# Shaping a nanobody against a Staygreen-domain protein

Our target was a Staygreen domain-containing protein from the Staphylococcaceae, and the sequence we used may be just one domain of it.

Target sequence: MGLDMYIYLEDKETKEVIEYSYYRKFNALQGYFVKQYELENCGKVQLTYEMINDIYLMLNEIRHNPEKAHLLMPTFPGPFFGSYKYDQIYHAYVHQAAGDFYHAKFLDYEKYNLYFSSDW

Starting nanobody: QVQLQESGGGLVQAGGSLRLSCAASGRTDNIKIVAWFRQTPGKEREFVAAIYLKYDSTLYADSVKGRLTISRGNAKNTVSLQMNVLKPDDTAVYYCAAVSITETSASIYWGQGTQVTVSS

Predicted complex (target, then binder):
């Protein structure tokens, strides 16, 4: 029970979908999608290059300047959304997500769609 | 660069109202989030409210929910903080902050602050 978060890659021609990334209870990233992109429970948001680059830059800034976490990507309360502390678990997810979003910048968007979804 | 200027502070009796404004100038087209923080002497800046400019989604600290409202201002590149039912504990310097995300960087800009004093 709790917040599950997915990034899916879809081949535009074959319609095959694979899991690109998974996060559990990284509520700060969930909050960003809810507030910035109006994500709803069991909904999905198609990711554009601009969105991916924006998110990468914010995560990378936090990774290099951890004291900015509460300004750039604050924790986001919800039912069973995990810890709201800016602790080692928070920063481990920042590190993981920064890498995932960095690599996503270089995907072939003529061939693939990328989208974010979550449920709880 | 982004420059922020707060206005609207002043002295008010408990139970009264004030409306703060934050005007942005310079390279404002990359501002994604505007927030208000407040600070009393000897303490760190405390989050008050944020507005996410794409869809005007808002986020509030628990201590101010129902009393303070962040919204777009009437003038271009402005954000307002309507402050109702003010308490002596709301006395602080109020700072506007903006998160700007360009193609290459994420940055936080701060205004110089405006004093709000609530007398009992």
């Amino acid at each position: 029970m709790g917040l599950d978060m997915y990034i899916y890659l879809e081949d535009k021609e074959t319609k095959e979908v694979i899991e690109y990334s998974y996060y559990r209870k990284f509520n700060a990233l969930q909050g960003y999608f809810v507030k910035q992109y109006e994500l709803e429970n069991c909904g999905k948001v198609q990711l554009t290059y601009e969105m991916i680059n924006d998110i990468y830059l914010m995560l990378n800034e936090i990774r290099h300047n951890p004291e900015k976490a509460h300004l750039l990507m604050p924790t986001f309360p919800g039912p069973f959304f995990g810890s709201y502390k800016y602790d080692q678990i928070y920063h481990a997810y920042v590190h993981q997500a920064a890498g995932d979003f960095y690599h996503a910048k270089f995907l072939d968007y003529e061939k693939y769609n990328l989208y974010f979804s979550s449920d709880w | 660069q982004v420059q922020l200027q707060e206005s609207g502070g002043g002295l008010v009796q408990a139970g009264g109202s004030l409306r703060l404004s934050c005007a942005a100038s310079g390279r404002t087209d990359n501002i994604k989030i505007v927030a208000w923080f407040r600070q009393t002497p000897g303490k760190e800046r405390e989050f008050v409210a944020a507005i996410y400019l794409k869809y005007d989604s808002t986020l509030y600290a628990d201590s101010v929910k129902g009393r303070l409202t962040i919204s777009r201002g009437n003038a271009k590149n402005t954000v307002s903080l309507q402050m109702n039912v003010l308490k002596p504990d709301d006395t602080a310097v109020y700072y506007c902050a903006a998160v700007s995300i360009t193609e290459t960087s994420a940055s936080i800009y701060w205004g110089q602050g405006t004093q709000v004093t609530v007398s009992s």

The site on the target was largely helical. One stretch held Tyr32, Lys35, Gln36 and Tyr37, followed by Glu38 in a loop. Another held Asn53, Asp54, Leu57, Met58 and Glu61. Then came Lys68, His70, Leu71 and Leu72, with Pro74 and Phe76 in a loop beyond.

Every structure and outcome you will meet was computed, and none was measured. Residues are numbered sequentially along each chain, without an antibody numbering scheme. A script chose the mutations, always applying them to the best design so far, which we'll call the current lead.

## E103D

Let's talk about E103D. In the binder's CDR3, Glu103 made a backbone hydrogen bond to the target's Asn53.

The mutation was predicted to hurt binding, so we kept the starting design. Aspartate made the same bond, as you might expect when the backbone does the work, and the contacts didn't explain the loss.

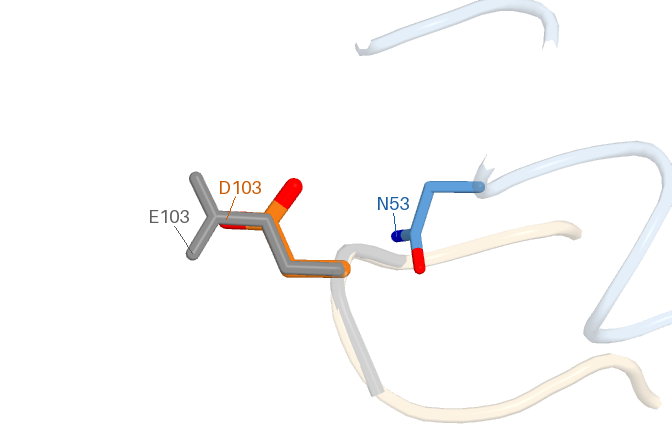
E103D beside the target's Asn53, with the old side chain in gray, the new one in orange and the target in blue. The close-ups each come from a single predicted structure, whose polar contacts are dashed; only those that persist from model to model count as bonds in the text.

## K54R

Over in CDR2, K54R replaced a lysine that rested against the target's Tyr37.

In terms of predicted binding, this was an improvement, and it became the current lead. Arginine lay against both Tyr37 and the target's Gln36. It kept the positive charge, and its broad, flat tip probably covered more of that surface.

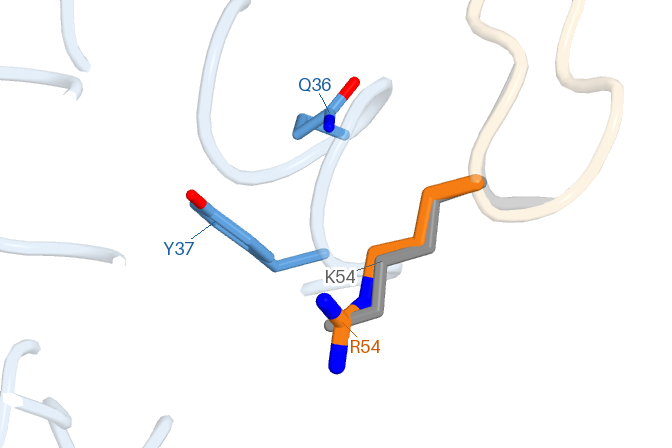
K54R with the target's Gln36 and Tyr37.

## I101D

The binder's Ile101, in CDR3, sat against the target's Asp54, Leu57 and Met58. I101D made it acidic.

Here, predicted binding was far lower, and the lead stood. The variant could not be placed reliably on the target. Most likely, a carboxylate was repelled by Asp54 and was costly to bury beside leucine and methionine.

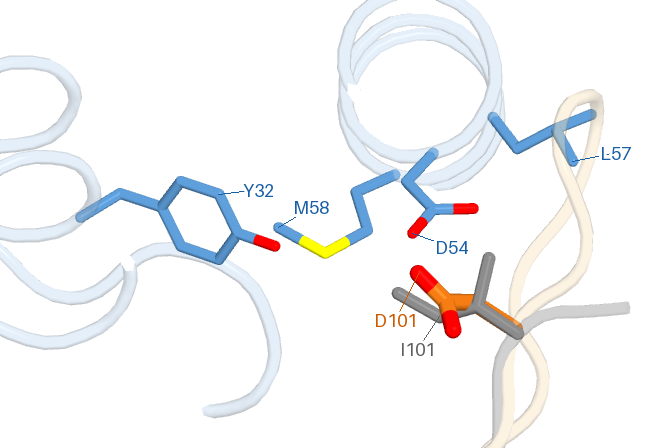
I101D laid onto the earlier design's pose, with the target's Tyr32, Asp54, Leu57 and Met58.

## A106S

Ala106, also in CDR3, leaned on the target's Leu57 and Met58. A106S added a hydroxyl to it.

With that, the modelled association seemed to deteriorate sharply, and the mutation was dropped. No dependable arrangement of the complex emerged. A hydroxyl gives up water when buried, and these greasy neighbours presumably offered little in return.

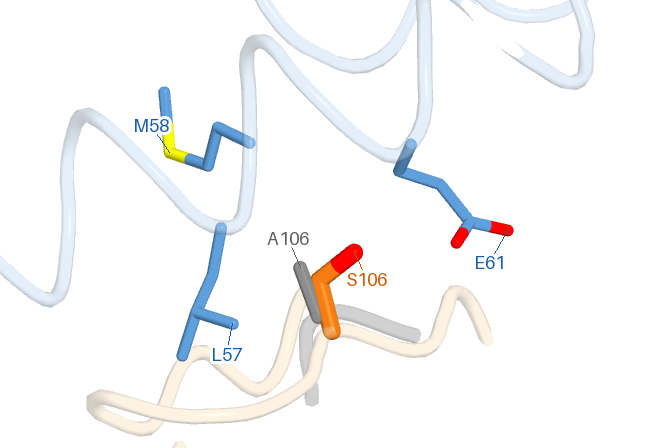
A106S laid onto the earlier design's pose, with the target's Leu57, Met58 and Glu61.

## A106V

A106V put a branched hydrocarbon in place of that same alanine, next to the target's Leu57 and Met58.

Taken on its own, it appeared to favor binding in the prediction, and it joined K54R in the current lead. Valine kept both neighbours and reached the target's Leu72. Elsewhere, the binder's Leu59 met the target's Pro74, and its Val99 met Leu71. The binder's Trp110 left Leu71, and its Lys32 lost salt bridges to the target's Glu50 and Asp54. Better hydrophobic filling apparently outweighed those losses.

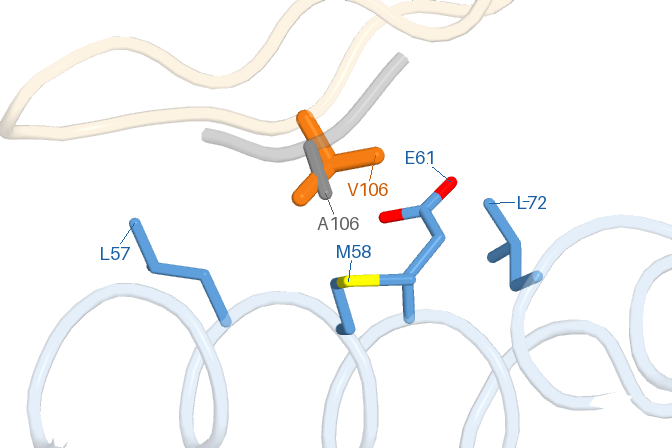
A106V among the target's Leu57, Met58, Glu61 and Leu72.

## T58W

Back in CDR2, Thr58 hydrogen-bonded through its backbone to the target's Lys35. T58W gave it a much larger side chain.

Computed binding deteriorated against the current lead, so threonine stayed. The backbone bond survived, and the tryptophan found no new partner. Beyond that, the contacts offered no explanation.

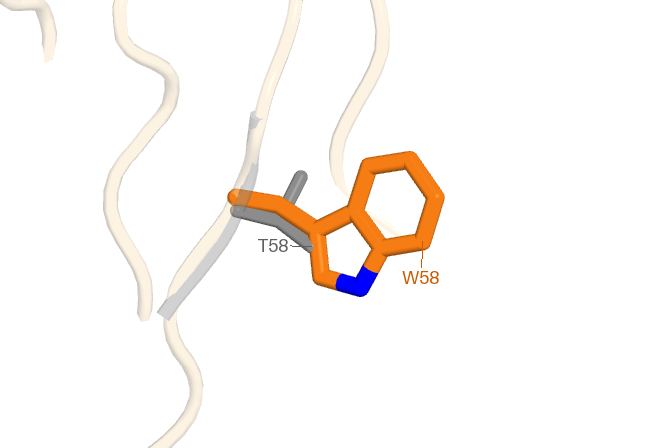
T58W, with no target residue close enough to be drawn.

## Y55G

Now consider Y55G, which removed a CDR2 ring lying across the target's Gln36, Tyr37 and Glu38.

It was predicted to hurt binding badly and was discarded. Glycine had no lasting contact with the target. The binder's Arg54 gained a hydrogen bond to the backbone of Gln36, and its Lys32 regained the salt bridge to the target's Asp54, but these apparently could not replace the ring's broad coverage.

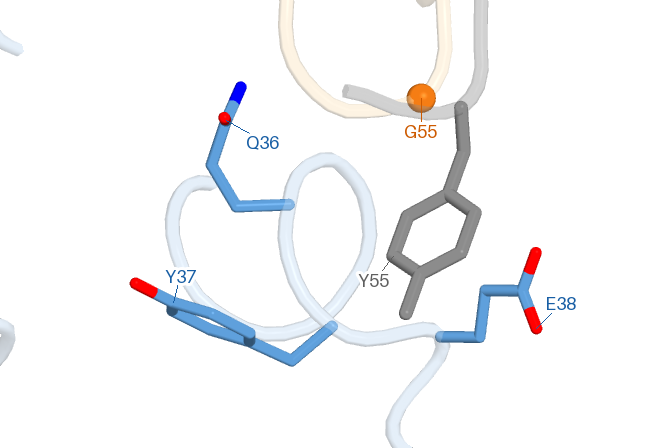
Y55G with the target's Gln36, Tyr37 and Glu38.

## Y52R + T58I + L59F

This variant changed three CDR2 residues around the target's Lys35. Tyr52 lay against that lysine, Thr58 bonded to it through the backbone, and Leu59 touched both it and the target's Pro74.

For predicted binding, the trio was a large step backward, and none was kept. The model could not settle on a bound position. Arginine beside lysine may have been repulsive, or phenylalanine too bulky, but we couldn't single out a cause.

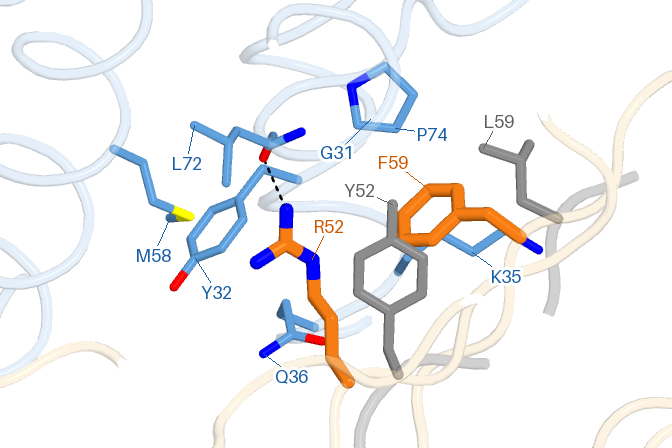
Y52R and L59F near target residues including Tyr32, Lys35, Gln36 and Pro74.

## E103D in the current lead

E103D came up again, now alongside K54R and A106V. The binder's Glu103 still bonded through its backbone to the target's Asn53.

This time predicted binding was about steady, and the lead was unchanged. The bond again survived. Aspartate had offered no advantage in either background, though the contacts didn't show why it cost something in only one.

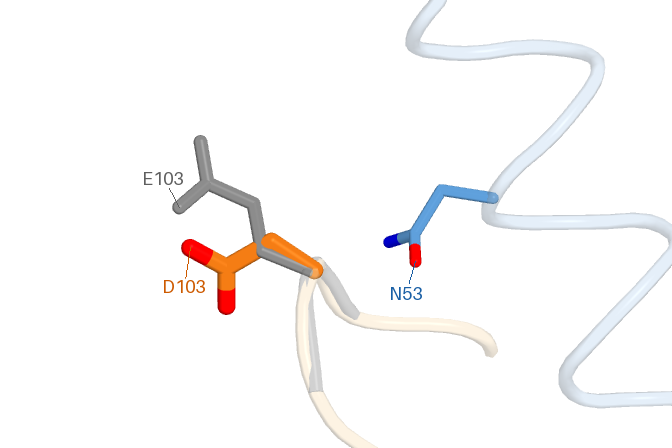
E103D next to the target's Asn53.

## R54H

R54H exchanged the CDR2 arginine, which lay along the target's Gln36 and Tyr37, for histidine.

The modelled association seemed to weaken greatly, and arginine stayed. Histidine only grazed Gln36, although the salt bridge from the binder's Lys32 to the target's Asp54 returned. A shorter, mostly neutral ring probably lacked the reach or charge that lysine and arginine shared.

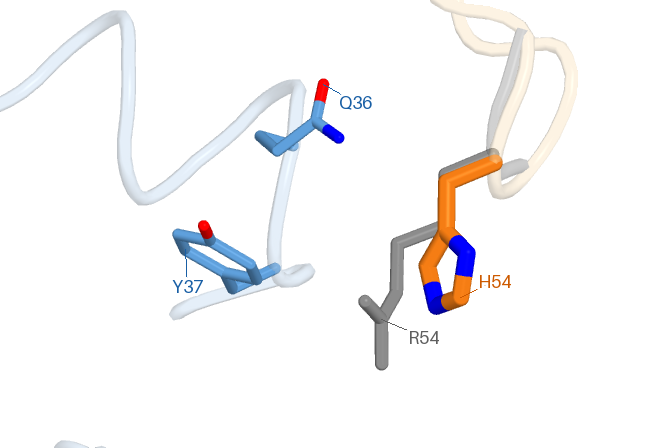
R54H with the target's Gln36 and Tyr37.

## Y55G + E103D + I108V

Here three binder side chains shrank together. Tyr55 had covered the target's Gln36, Tyr37 and Glu38, Glu103 had bonded to Asn53, and Ile108, in CDR3, had rested on Lys68, Leu71 and Leu72.

Taken together, the mutations appeared to disfavor binding strongly in the prediction, and we kept the lead. Glycine merely brushed Glu38, and valine held only Leu71. The Asn53 bond remained, and the binder's Arg54 bonded to the backbone of Gln36. Y55G alone had already been very costly, so the part played by I108V stayed uncertain.

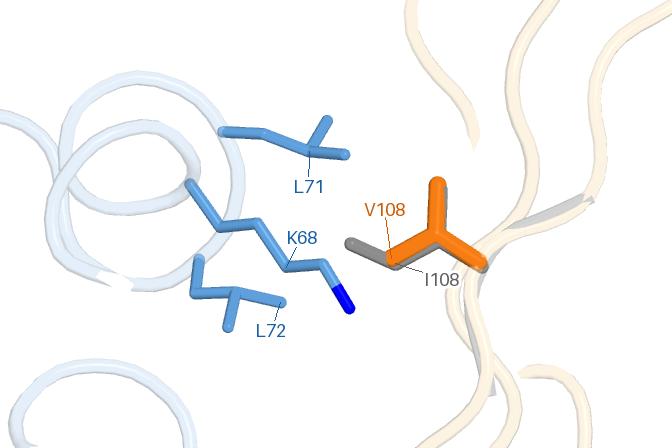
I108V with the target's Lys68, Leu71 and Leu72.

## Y55F + V99P + S105D

This variant altered Tyr55, with its hold on the target's Gln36, Tyr37 and Glu38, and two CDR3 residues. Val99 sat against the target's Leu71 and Leu72, while Ser105 just skimmed Leu57.

Computed binding fell far below that of the current lead, and the set was dropped. Phenylalanine retained only Glu38, while proline and aspartate kept their predecessors' contacts. The binder's Arg54 left Gln36 and its Val106 left Met58, though its Lys32 again paired with the target's Asp54. Both loops may have shifted, but no single mutation could be blamed.

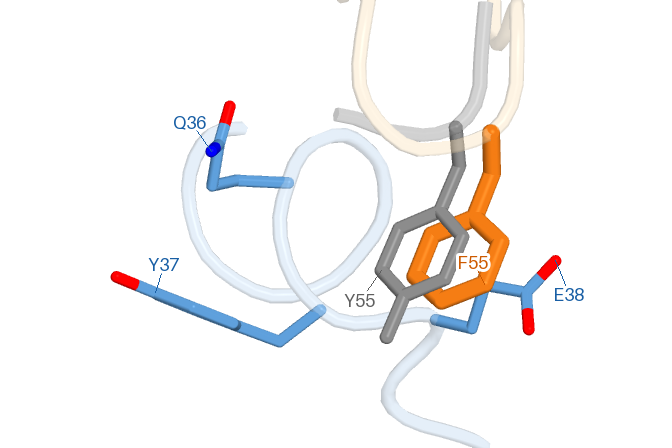
Y55F with the target's Gln36, Tyr37 and Glu38.

## S57W

Let's turn to S57W. In CDR2, Ser57 nestled against the target's Lys35 and hydrogen-bonded to its backbone.

The mutation was predicted to do serious harm to binding, so serine remained. No trustworthy complex came out. Tryptophan lacked the hydroxyl and was probably too large to sit so near the target's backbone.

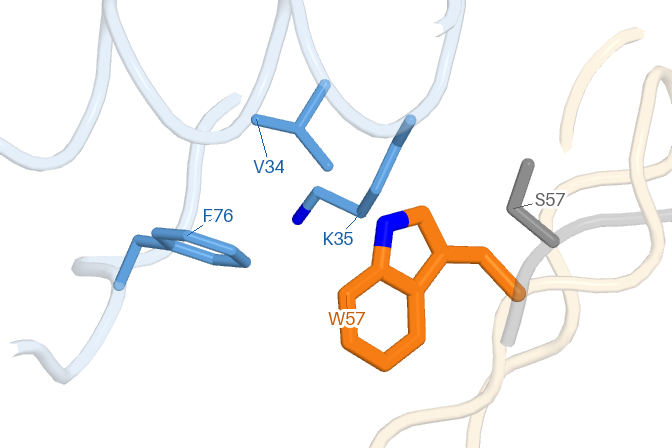
S57W near the target's Val34, Lys35 and Phe76.

## Y52F

Y52F removed just the hydroxyl from the CDR2 tyrosine that lay against the target's Lys35.

In predicted binding, this was a long step backward, and it wasn't carried on. The binder's placement became uncertain. The hydroxyl may have suited the polar surroundings, but Tyr52 had shown no hydrogen bond to the target, so the contacts left the size of the loss unexplained.

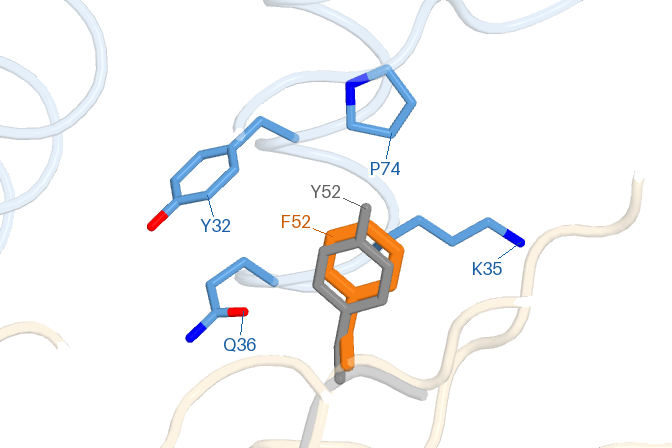
Y52F near the target's Tyr32, Lys35, Gln36 and Pro74.

## R54Y

R54Y put a large aromatic ring where the binder's arginine met the target's Gln36 and Tyr37.

Predicted binding was much lower, and the lead held. Tyrosine made only glancing contact with either residue, even as the binder's Lys32 recovered its salt bridges to the target's Glu50 and Asp54. As with histidine, a rigid ring seemed a poor substitute for a flexible, positive chain.

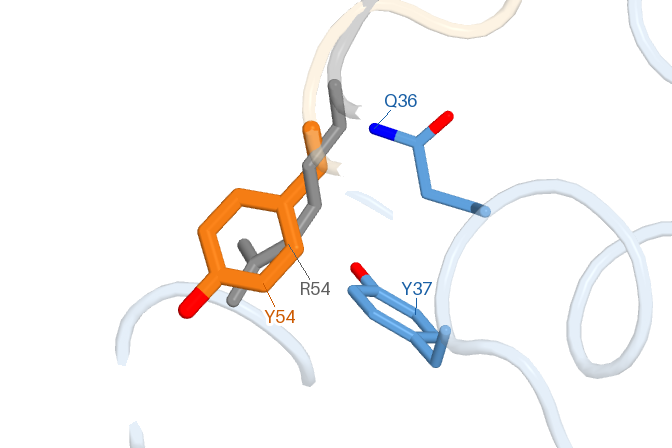
R54Y with the target's Gln36 and Tyr37.

## S57T

S57T added a methyl group to the CDR2 serine that touched the target's Lys35 and bonded to its backbone.

The modelled association seemed to hold, and with no clear gain, we kept serine. Threonine preserved both interactions. Set beside the tryptophan result, this suggested that a small side chain with a hydroxyl suited the spot.

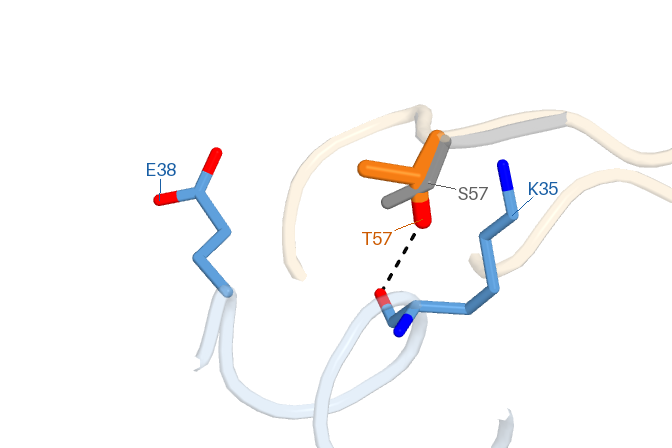
S57T with the target's Lys35 and Glu38.

## K32Q + I101V + T102N

In the current lead, Lys32 of CDR1 only brushed the target's Gln36. In CDR3, Ile101 sat against the target's Asp54 and Met58, while Thr102 lightly touched Asn53, Asp54 and Leu57. This variant changed all three.

As a group, the mutations appeared to favor binding in the prediction, and they entered the current lead. Gln32 hydrogen-bonded to the target's Gln36 and Asp54. Val101 kept Asp54 but left Met58, which the binder's Val99 picked up, and Asn102 grazed Asp54 and Leu57. An amide that can both donate and accept hydrogen bonds plausibly suited this polar spot, but none of the three was tested alone.

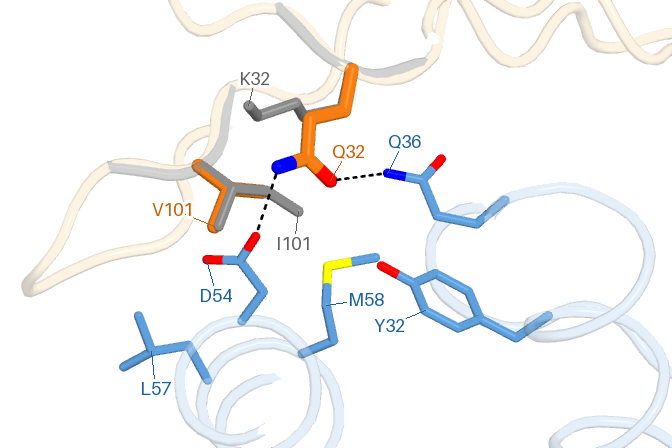
I101V and K32Q with the target's Tyr32, Gln36, Asp54, Leu57 and Met58.

## A35L

The binder's Ala35, in CDR1, made only faint contact with the target's Leu71. A35L enlarged it.

Computed binding deteriorated steeply against the current lead, and alanine stayed. Leucine touched Leu71 no more firmly, while the binder's Ala97 and Val99 both lost it. The extra bulk probably crowded residues that already fitted well.

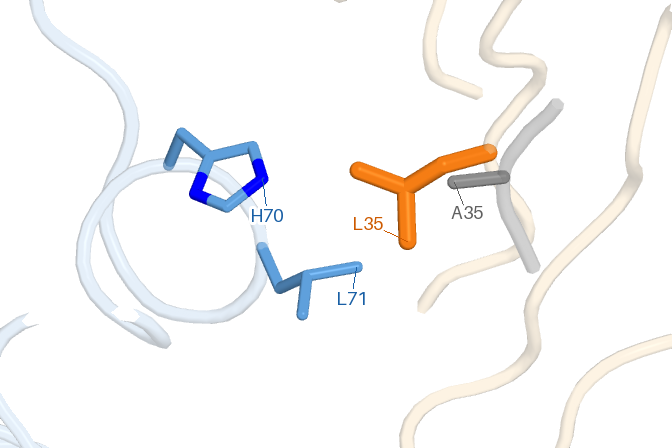
A35L beside the target's His70 and Leu71.

## What this target wants

The best design carried K32Q + K54R + I101V + T102N + A106V. Its predicted binding was far better than that of the starting nanobody, and its interface was modelled with confidence.

Final sequence: QVQLQESGGGLVQAGGSLRLSCAASGRTDNIQIVAWFRQTPGKEREFVAAIYLRYDSTLYADSVKGRLTISRGNAKNTVSLQMNVLKPDDTAVYYCAAVSVNETSVSIYWGQGTQVTVSS

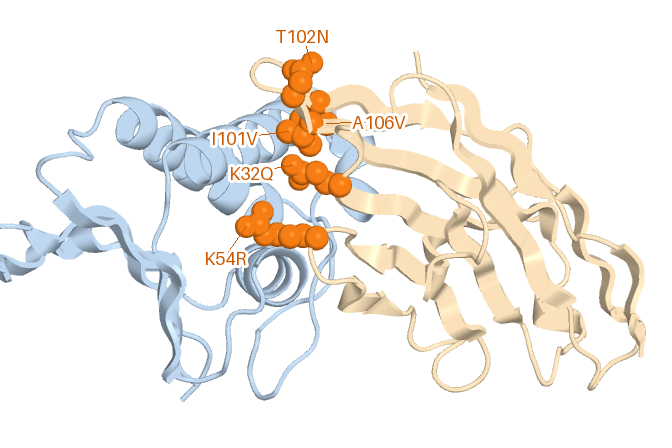
The final complex, with the target in pale blue, the binder in pale orange and the side chains that differ from the start as orange spheres.

So what did the predictions favor? Over the target's Leu57, Met58, Leu71 and Leu72, they favored well-fitted hydrophobic side chains. The binder's Val99, Val106 and Ile108 covered this patch, helped by Phe37 and Ala97. Valine did better than alanine at binder position 106, while position 35 was better left small. Position 101, facing the target's Asp54, accommodated isoleucine or valine.

Along the target's Lys35 to Glu38, they favored a CDR2 with tyrosines at 52 and 55, arginine at 54, and serine or threonine at 57. The binder's Thr58 and Glu103 supplied backbone hydrogen bonds, and changing their side chains gained nothing. Its Gln32 linked the target's Gln36 and Asp54, though it was favored only as part of a group.

The things to avoid in the binder, by these predictions, were an acid at 101, a hydroxyl at 106, bulk at 35, 57 or 58, rings at 54, and the loss of either CDR2 tyrosine. Salt bridges from the binder's Lys32 never made up for a poorer fit elsewhere.